Scientist: The target is the addiction module toxin RelE from Planctomycetota: MAYPEHRFSPEDFLQFFELHEFTDARSDLVLDDDDLYALQVCIMLAPDKPPVISGTGGLRKIRFAPSRLNLGKSGAYRICYAYFAEANIVLLVLVYTKNEQDNLSKAQKNAIRDALASIEEDLCN

The starting minibinder is: MEELEKEFEKFYKRYKRRFKFRARRLQKKGYKAYFYDEEYRNKDGNLVRILRYYIIDKDGKVILYGRTIFSEPNFSR

This is the structural model for those sequences.
Amino acid sequence: MAYPEHRFSPEDFLQFFELHEFTDARSDLVLDDDDLYALQVCIMLAPDKPPVISGTGGLRKIRFAPSRLNLGKSGAYRICYAYFAEANIVLLVLVYTKNEQDNLSKAQKNAIRDALASIEEDLCN
Amino acid sequence: MEELEKEFEKFYKRYKRRFKFRARRLQKKGYKAYFYDEEYRNKDGNLVRILRYYIIDKDGKVILYGRTIFSEPNFSR
Repeated sequence: MAYPEHRFSPEDFLQFFELHEFTDARSDLVLDDDDLYALQVCIMLAPDKPPVISGTGGLRKIRFAPSRLNLGKSGAYRICYAYFAEANIVLLVLVYTKNEQDNLSKAQKNAIRDALASIEEDLCN
Repeated sequence: MEELEKEFEKFYKRYKRRFKFRARRLQKKGYKAYFYDEEYRNKDGNLVRILRYYIIDKDGKVILYGRTIFSEPNFSR
């Protein structure tokens, strides 16, 4: 099935970058290019709607369940990303299942905040 | 049908140019930025195009991957 409701103009289309941690995790989870396209569409529909996680400097979280993974999976993935609106950039930071869980620790939030500030400086300025 | 493909090519070329501008900005900051695209038809016959982008620091470490995917049922046959 195509993605008919997701026709975007060039001005609406975002550029997607991945931290190496995201790239490694999605490879371990066997998320292929079709899964990633579906994720990109989900994010582009409303990239600023998920609230920023406190203490992270811009990290947002969504649930994601590509339809091809209906075998035993039911909205299983959590995707953490940052949205740099002025630059039209989405940075994909983390992907994990609900069984891997959970709330980010304060140390993780601090590391993410520092990483996002550095990456924003490099990509957006 | 050929007209729809031409419109997709115009869109893709414009998007790719924006991606290249970002690469030039990063190169001015001392990074190396490489990009390439690939295309294939998937099982449903839809054209899929992928822009890939690698940002490498001065030590040769890839620090970011750029990956934007287009799938074309809305742009082609």

Colleague: All structures and binding effects here are computed predictions, not laboratory measurements.

Scientist: Binder Arg22, in the helix, contacts target Phe17 and Ile89 and hydrogen-bonds to Gln15, Ala87 and Leu123. Binder loop residue Tyr31 hydrogen-bonds to target Asp122. Rate Arg22Met with Tyr31Phe: helps, hurts, or neutral?

Colleague: Neutral, as modelled, so neither stays. Both residues still touch the target but lose their hydrogen bonds, which therefore seem dispensable.

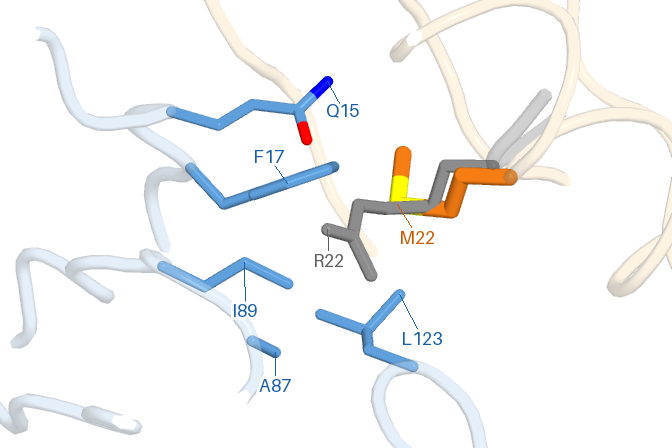
Binder Arg22Met, old side chain gray and new orange, with target Gln15, Phe17 and Ile89 in blue. Dashes in these pictures mark polar contacts in a single prediction; the text counts only contacts that most of the models share.

Scientist: Binder Glu7, in the helix, has no stable contact. Does Glu7Leu tend to improve or spoil binding?

Colleague: It is predicted to do neither. Leucine finds no lasting partner either.

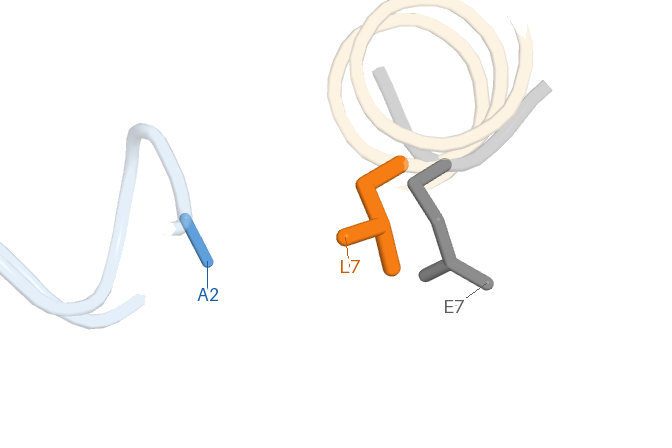
Binder Glu7Leu with target Ala2.

Scientist: Binder Leu64, on the third strand, rests against target Leu19, Ile119 and Leu123. Is binding lost with Leu64Arg?

Colleague: Yes, predicted binding declines. The mutant cannot be placed reliably, but that hydrophobic patch probably accommodates a charge poorly.

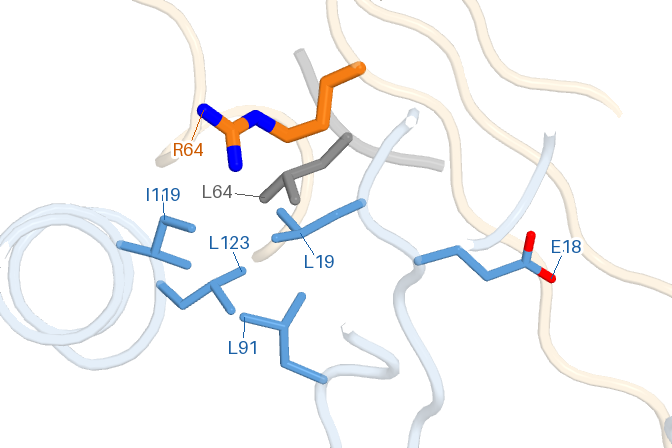
Binder Leu64Arg with target Leu19, Ile119 and Leu123.

Scientist: In the binder's sheet, Ile50 touches target Asp33, Arg67 salt-bridges to it, and Ile69 contacts target Asp33, Leu36 and Tyr37. Would Ile50Val, Arg67Gln and Ile69Lys hurt?

Colleague: No, no real effect is expected. Binder Val50 loses contact, but Gln67 hydrogen-bonds to target Asp33 and binder Lys69 salt-bridges to target Asp34, perhaps compensating.

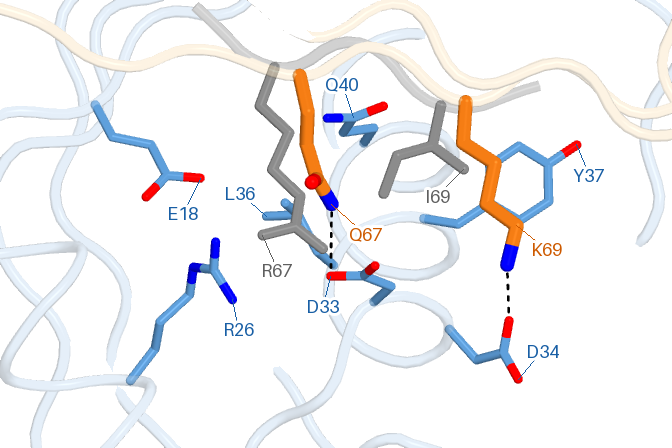
Binder Arg67Gln and Ile69Lys with target Asp33, Asp34 and Tyr37.

Scientist: Binder Asn42 and Phe75 graze target Asp34 and Arg7, respectively. What's the verdict on Asn42Tyr and Phe75Asp, together with Ile69Ser?

Colleague: Very unfavourable, with far weaker predicted binding and no dependable placement. Serine may be too short to cover target Tyr37 as isoleucine and lysine do, though any of the mutations could be responsible.

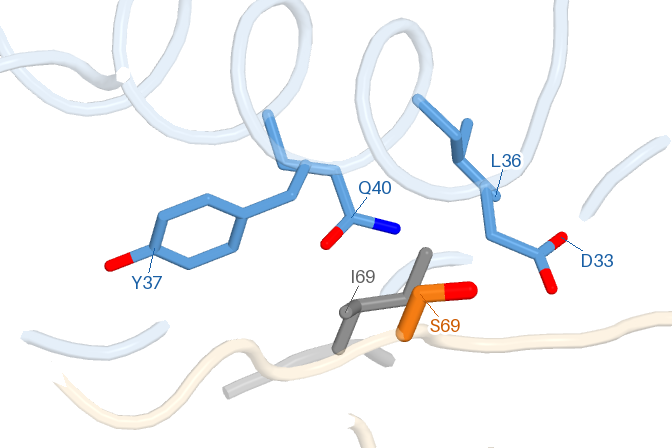
Binder Ile69Ser with target Asp33, Leu36 and Tyr37.

Scientist: Back to binder Arg22, beside target Gln15, Phe17 and Ile89. Does the Arg22Tyr mutant lose affinity?

Colleague: No, predicted affinity is preserved, and the start remains the best design so far. Tyrosine still reaches target Gln15, Ile89 and the Ala87 backbone, suggesting the charge is unnecessary.

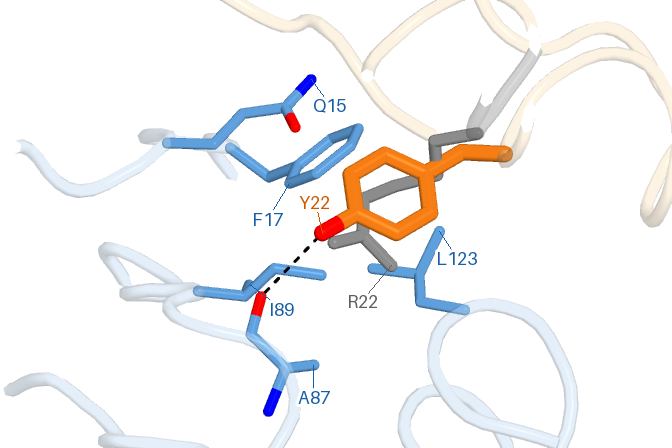
Binder Arg22Tyr with target Gln15, Ala87 and Ile89.

Scientist: Binder Thr68, on the third strand, hydrogen-bonds to the target's Phe16 backbone. How do you rate Thr68Asn combined with Glu7Leu and Arg22Ile?

Colleague: The combination helps in the prediction and becomes the best design so far. Binder Asn68 bonds to the backbones of target Leu14 and Phe16, while binder Ile22 makes only glancing contact and Leu7 nothing steady. The longer amide could explain the gain, but no mutant isolates it.

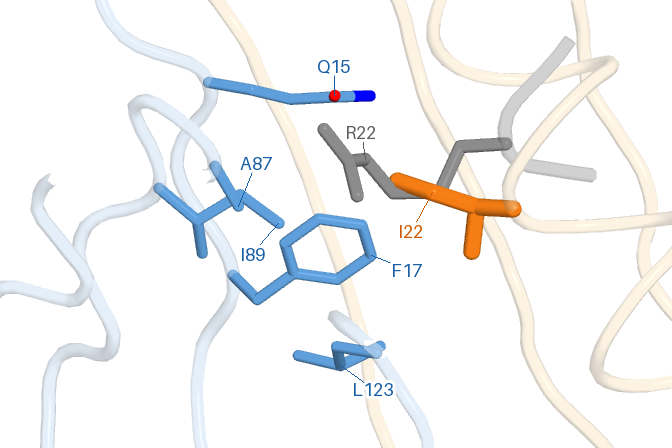
Binder Arg22Ile with target Gln15, Phe17 and Ile89.

Scientist: Binder Lys29 now salt-bridges to target Asp122 and bonds to the Glu121 backbone. Binder Tyr40 hydrogen-bonds to target Asp33. Do Lys29Ser and Tyr40Phe improve or spoil binding?

Colleague: They are predicted to spoil it. Both positions lose their contacts, probably because the amine and hydroxyl that reach these acidic patches are gone.

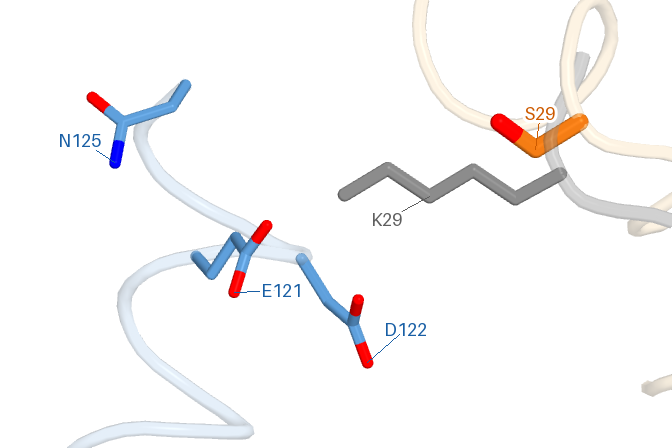
Binder Lys29Ser with target Glu121, Asp122 and Asn125.

Scientist: Binder Leu51, on the second strand, has no consistent target partner. Is binding lost with Leu51Pro?

Colleague: Yes, modelled binding declines. Proline makes no contact either, and binder Asn42 and Ile50 lose interactions with target Asp34 and Asp33. Lacking a backbone NH, proline likely distorts the sheet.

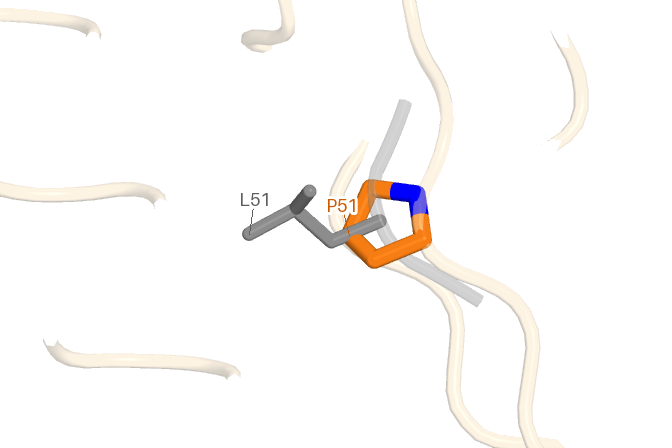
Binder Leu51Pro, with no target residue near enough to draw.

Scientist: Binder Gly66 skims target Phe16 and Phe17, binder Ile69 meets target Leu36 and Tyr37, and binder Phe70 meets target Phe13. Would Gly66Tyr, Ile69Val and Phe70Leu hurt?

Colleague: Yes, they're predicted to hurt. The valine and leucine keep those partners, and the tyrosine adds a hydrogen bond to target Gln15, so the contacts don't explain the decline.

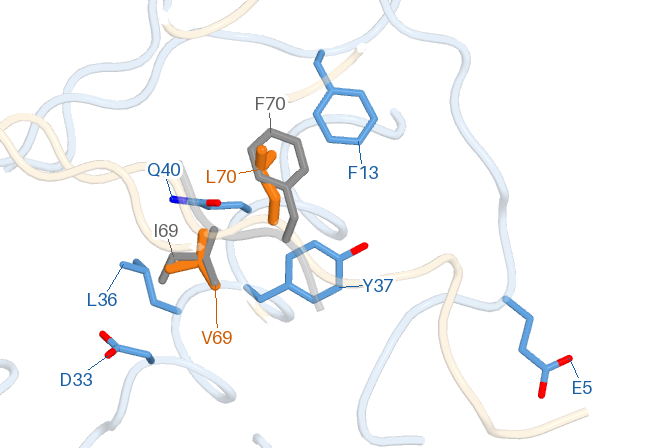
Binder Ile69Val and Phe70Leu with target Phe13, Leu36 and Tyr37.

Scientist: Binder Tyr15, in the helix, lies against target Phe13. What's the verdict on Tyr15Ile?

Colleague: Favourable: predicted binding improves, making this the best design so far. Isoleucine contacts target Gln15 instead, and binder Arg18 reaches target Asn88, although binder Tyr31 leaves target Asp122. A smaller side chain may let the helix settle better.

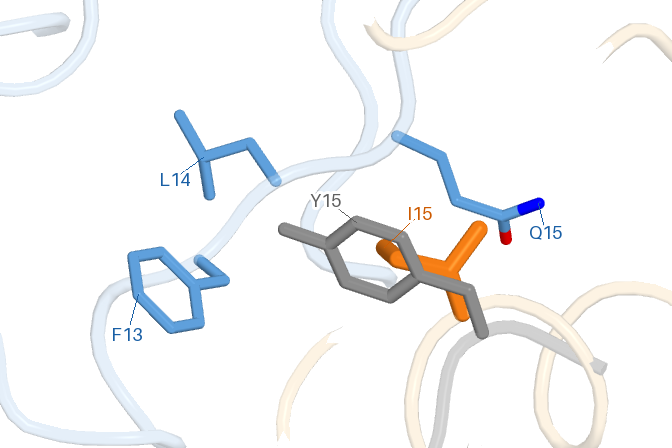
Binder Tyr15Ile with target Phe13, Leu14 and Gln15.

Scientist: Binder Ser76, in a loop, makes no lasting contact. Does the Ser76Pro mutant lose affinity?

Colleague: No, computed affinity is preserved. Proline only brushes target Phe8 and Tyr37, apparently too lightly to matter, and isn't kept.

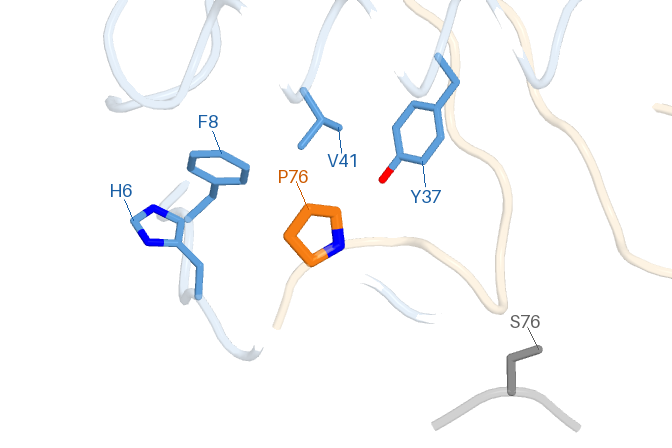
Binder Ser76Pro, the old binder overlaid on the new pose, with target Phe8 and Tyr37.

Scientist: Binder Phe70 now just grazes target Tyr37. Rate Phe70Leu alone: helps, hurts, or neutral?

Colleague: It hurts, as modelled. Leucine grazes the same residue, while binder Tyr53 and Ser71 lose hydrogen bonds and Lys29 and Tyr31 gain them. The cause is unclear.

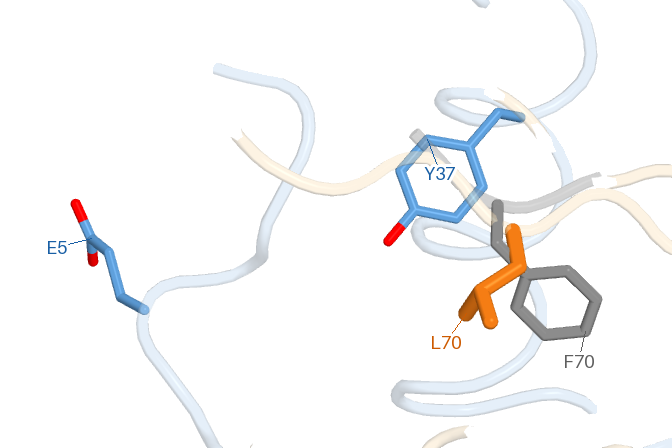
Binder Phe70Leu with target Glu5 and Tyr37.

Scientist: Binder Leu4, Phe11 and Leu64 touch target Tyr3, Phe13 and Leu123, respectively. Do Leu4Phe, Phe11Met and Leu64Phe improve or spoil binding?

Colleague: Neither, by the prediction, so none is kept. Binder Phe4 makes little contact and Met11 keeps its partner. Binder Phe64 spreads across target Phe17, Ile119, Asp122 and Leu123, suggesting this patch accepts a larger hydrophobic group.

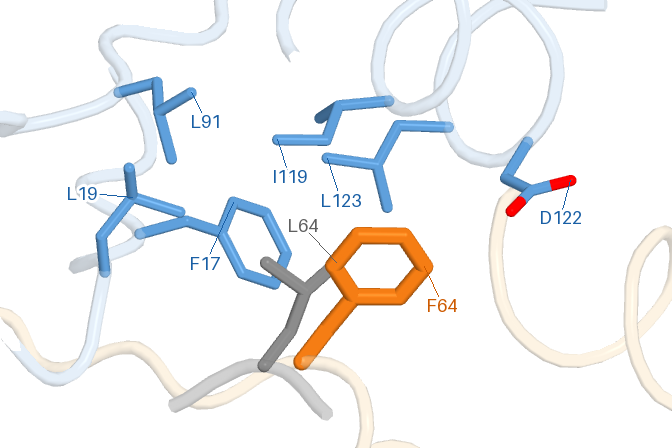
Binder Leu64Phe with target Phe17, Ile119 and Leu123.

Scientist: Binder Tyr53, on the second strand, contacts target Phe16 and Phe17 and bonds to the Phe16 backbone. Would Tyr53Val hurt?

Colleague: No, little change is expected, and tyrosine stays. Valine loses those contacts, but binder Lys29 and Tyr31 regain hydrogen bonds to target Glu121 and Asp122, possibly offsetting that.

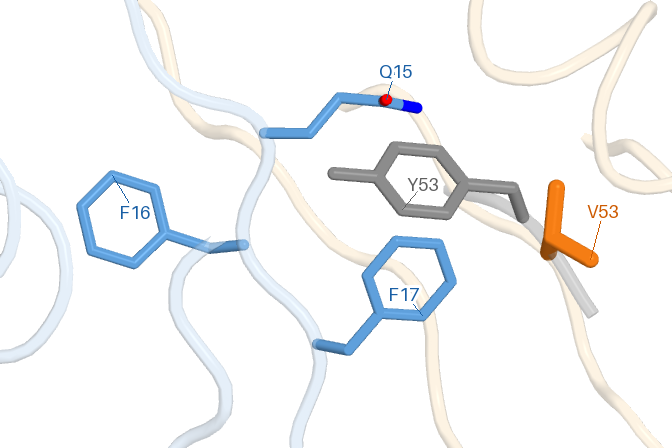
Binder Tyr53Val with target Gln15, Phe16 and Phe17.

Scientist: Binder Phe70 still sits lightly against target Tyr37. What's the verdict on Phe70Ile?

Colleague: Neutral. Predicted binding is unchanged, so phenylalanine stays. Isoleucine makes the same faint contact as leucine, which leaves their different outcomes unexplained locally.

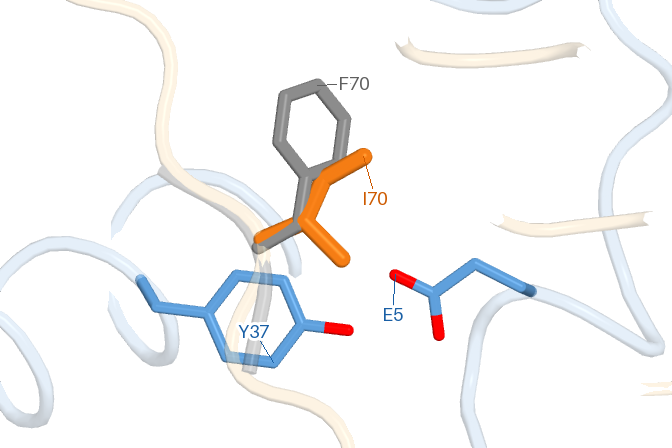
Binder Phe70Ile with target Glu5 and Tyr37.

Scientist: In the binder's helix, Phe11 leans on target Phe13, while binder Arg18 bonds to that residue's backbone and touches target Asn88. Does the mutant with Phe11Ala and Arg18Lys lose affinity?

Colleague: No, it gains predicted affinity, and both mutations are kept. Alanine still touches target Phe13, lysine bonds to the target's Ala87 backbone, and binder Leu7 gains target Phe8 and Ser9. Less bulk may let the helix fit more closely, though neither mutation is isolated.

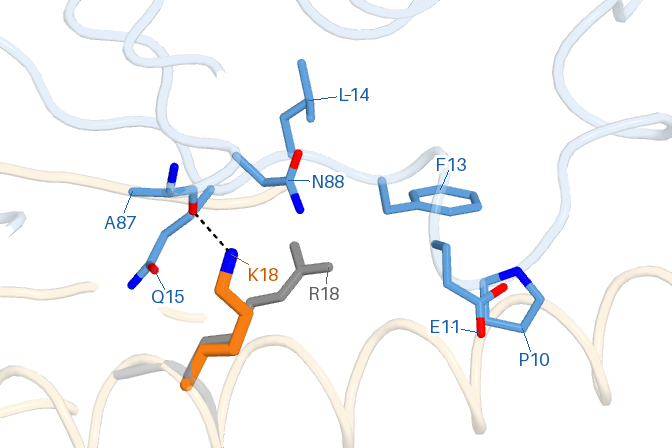
Binder Arg18Lys with target Phe13, Ala87 and Asn88.

Scientist: Which design is best overall?

Colleague: That one, carrying Glu7Leu, Phe11Ala, Tyr15Ile, Arg18Lys, Arg22Ile and Thr68Asn. It is predicted to bind far better than the start, with a confidently modelled interface: MEELEKLFEKAYKRIKRKFKFIARRLQKKGYKAYFYDEEYRNKDGNLVRILRYYIIDKDGKVILYGRNIFSEPNFSR

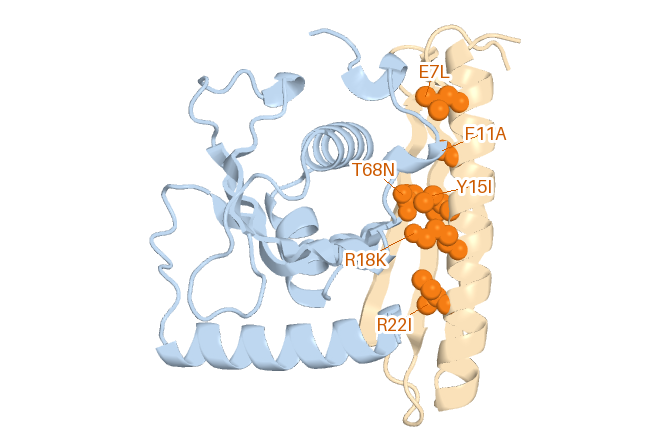
The final complex, target pale blue and binder pale orange, with side chains changed from the start as orange spheres.

Scientist: What does this target want from a binder?

Colleague: The predictions favour a strand that pairs backbones with target Phe16 and Glu18, here through binder Arg67 and Tyr65, with Asn68 adding hydrogen bonds. Binder position 64 suits a hydrophobic side chain against target Ile119 and Leu123, and position 69 probably one long enough to cover target Tyr37. Around these, binder Lys29 and Tyr40 offer polar groups to the target's acidic patches.

Along the binder's helix, the favoured combination is Leu7 and a small Ala11 against target Phe13, binder Ile15 against target Gln15, and lysine at 18. Only Tyr15Ile shows a predicted gain alone, and position 22 is permissive.

In the binder, the predictions argue against arginine at 64, proline at 51, leucine at 70, and losing Lys29 and Tyr40 together. Most of all, they disfavour combining Asn42Tyr, Ile69Ser and Phe75Asp.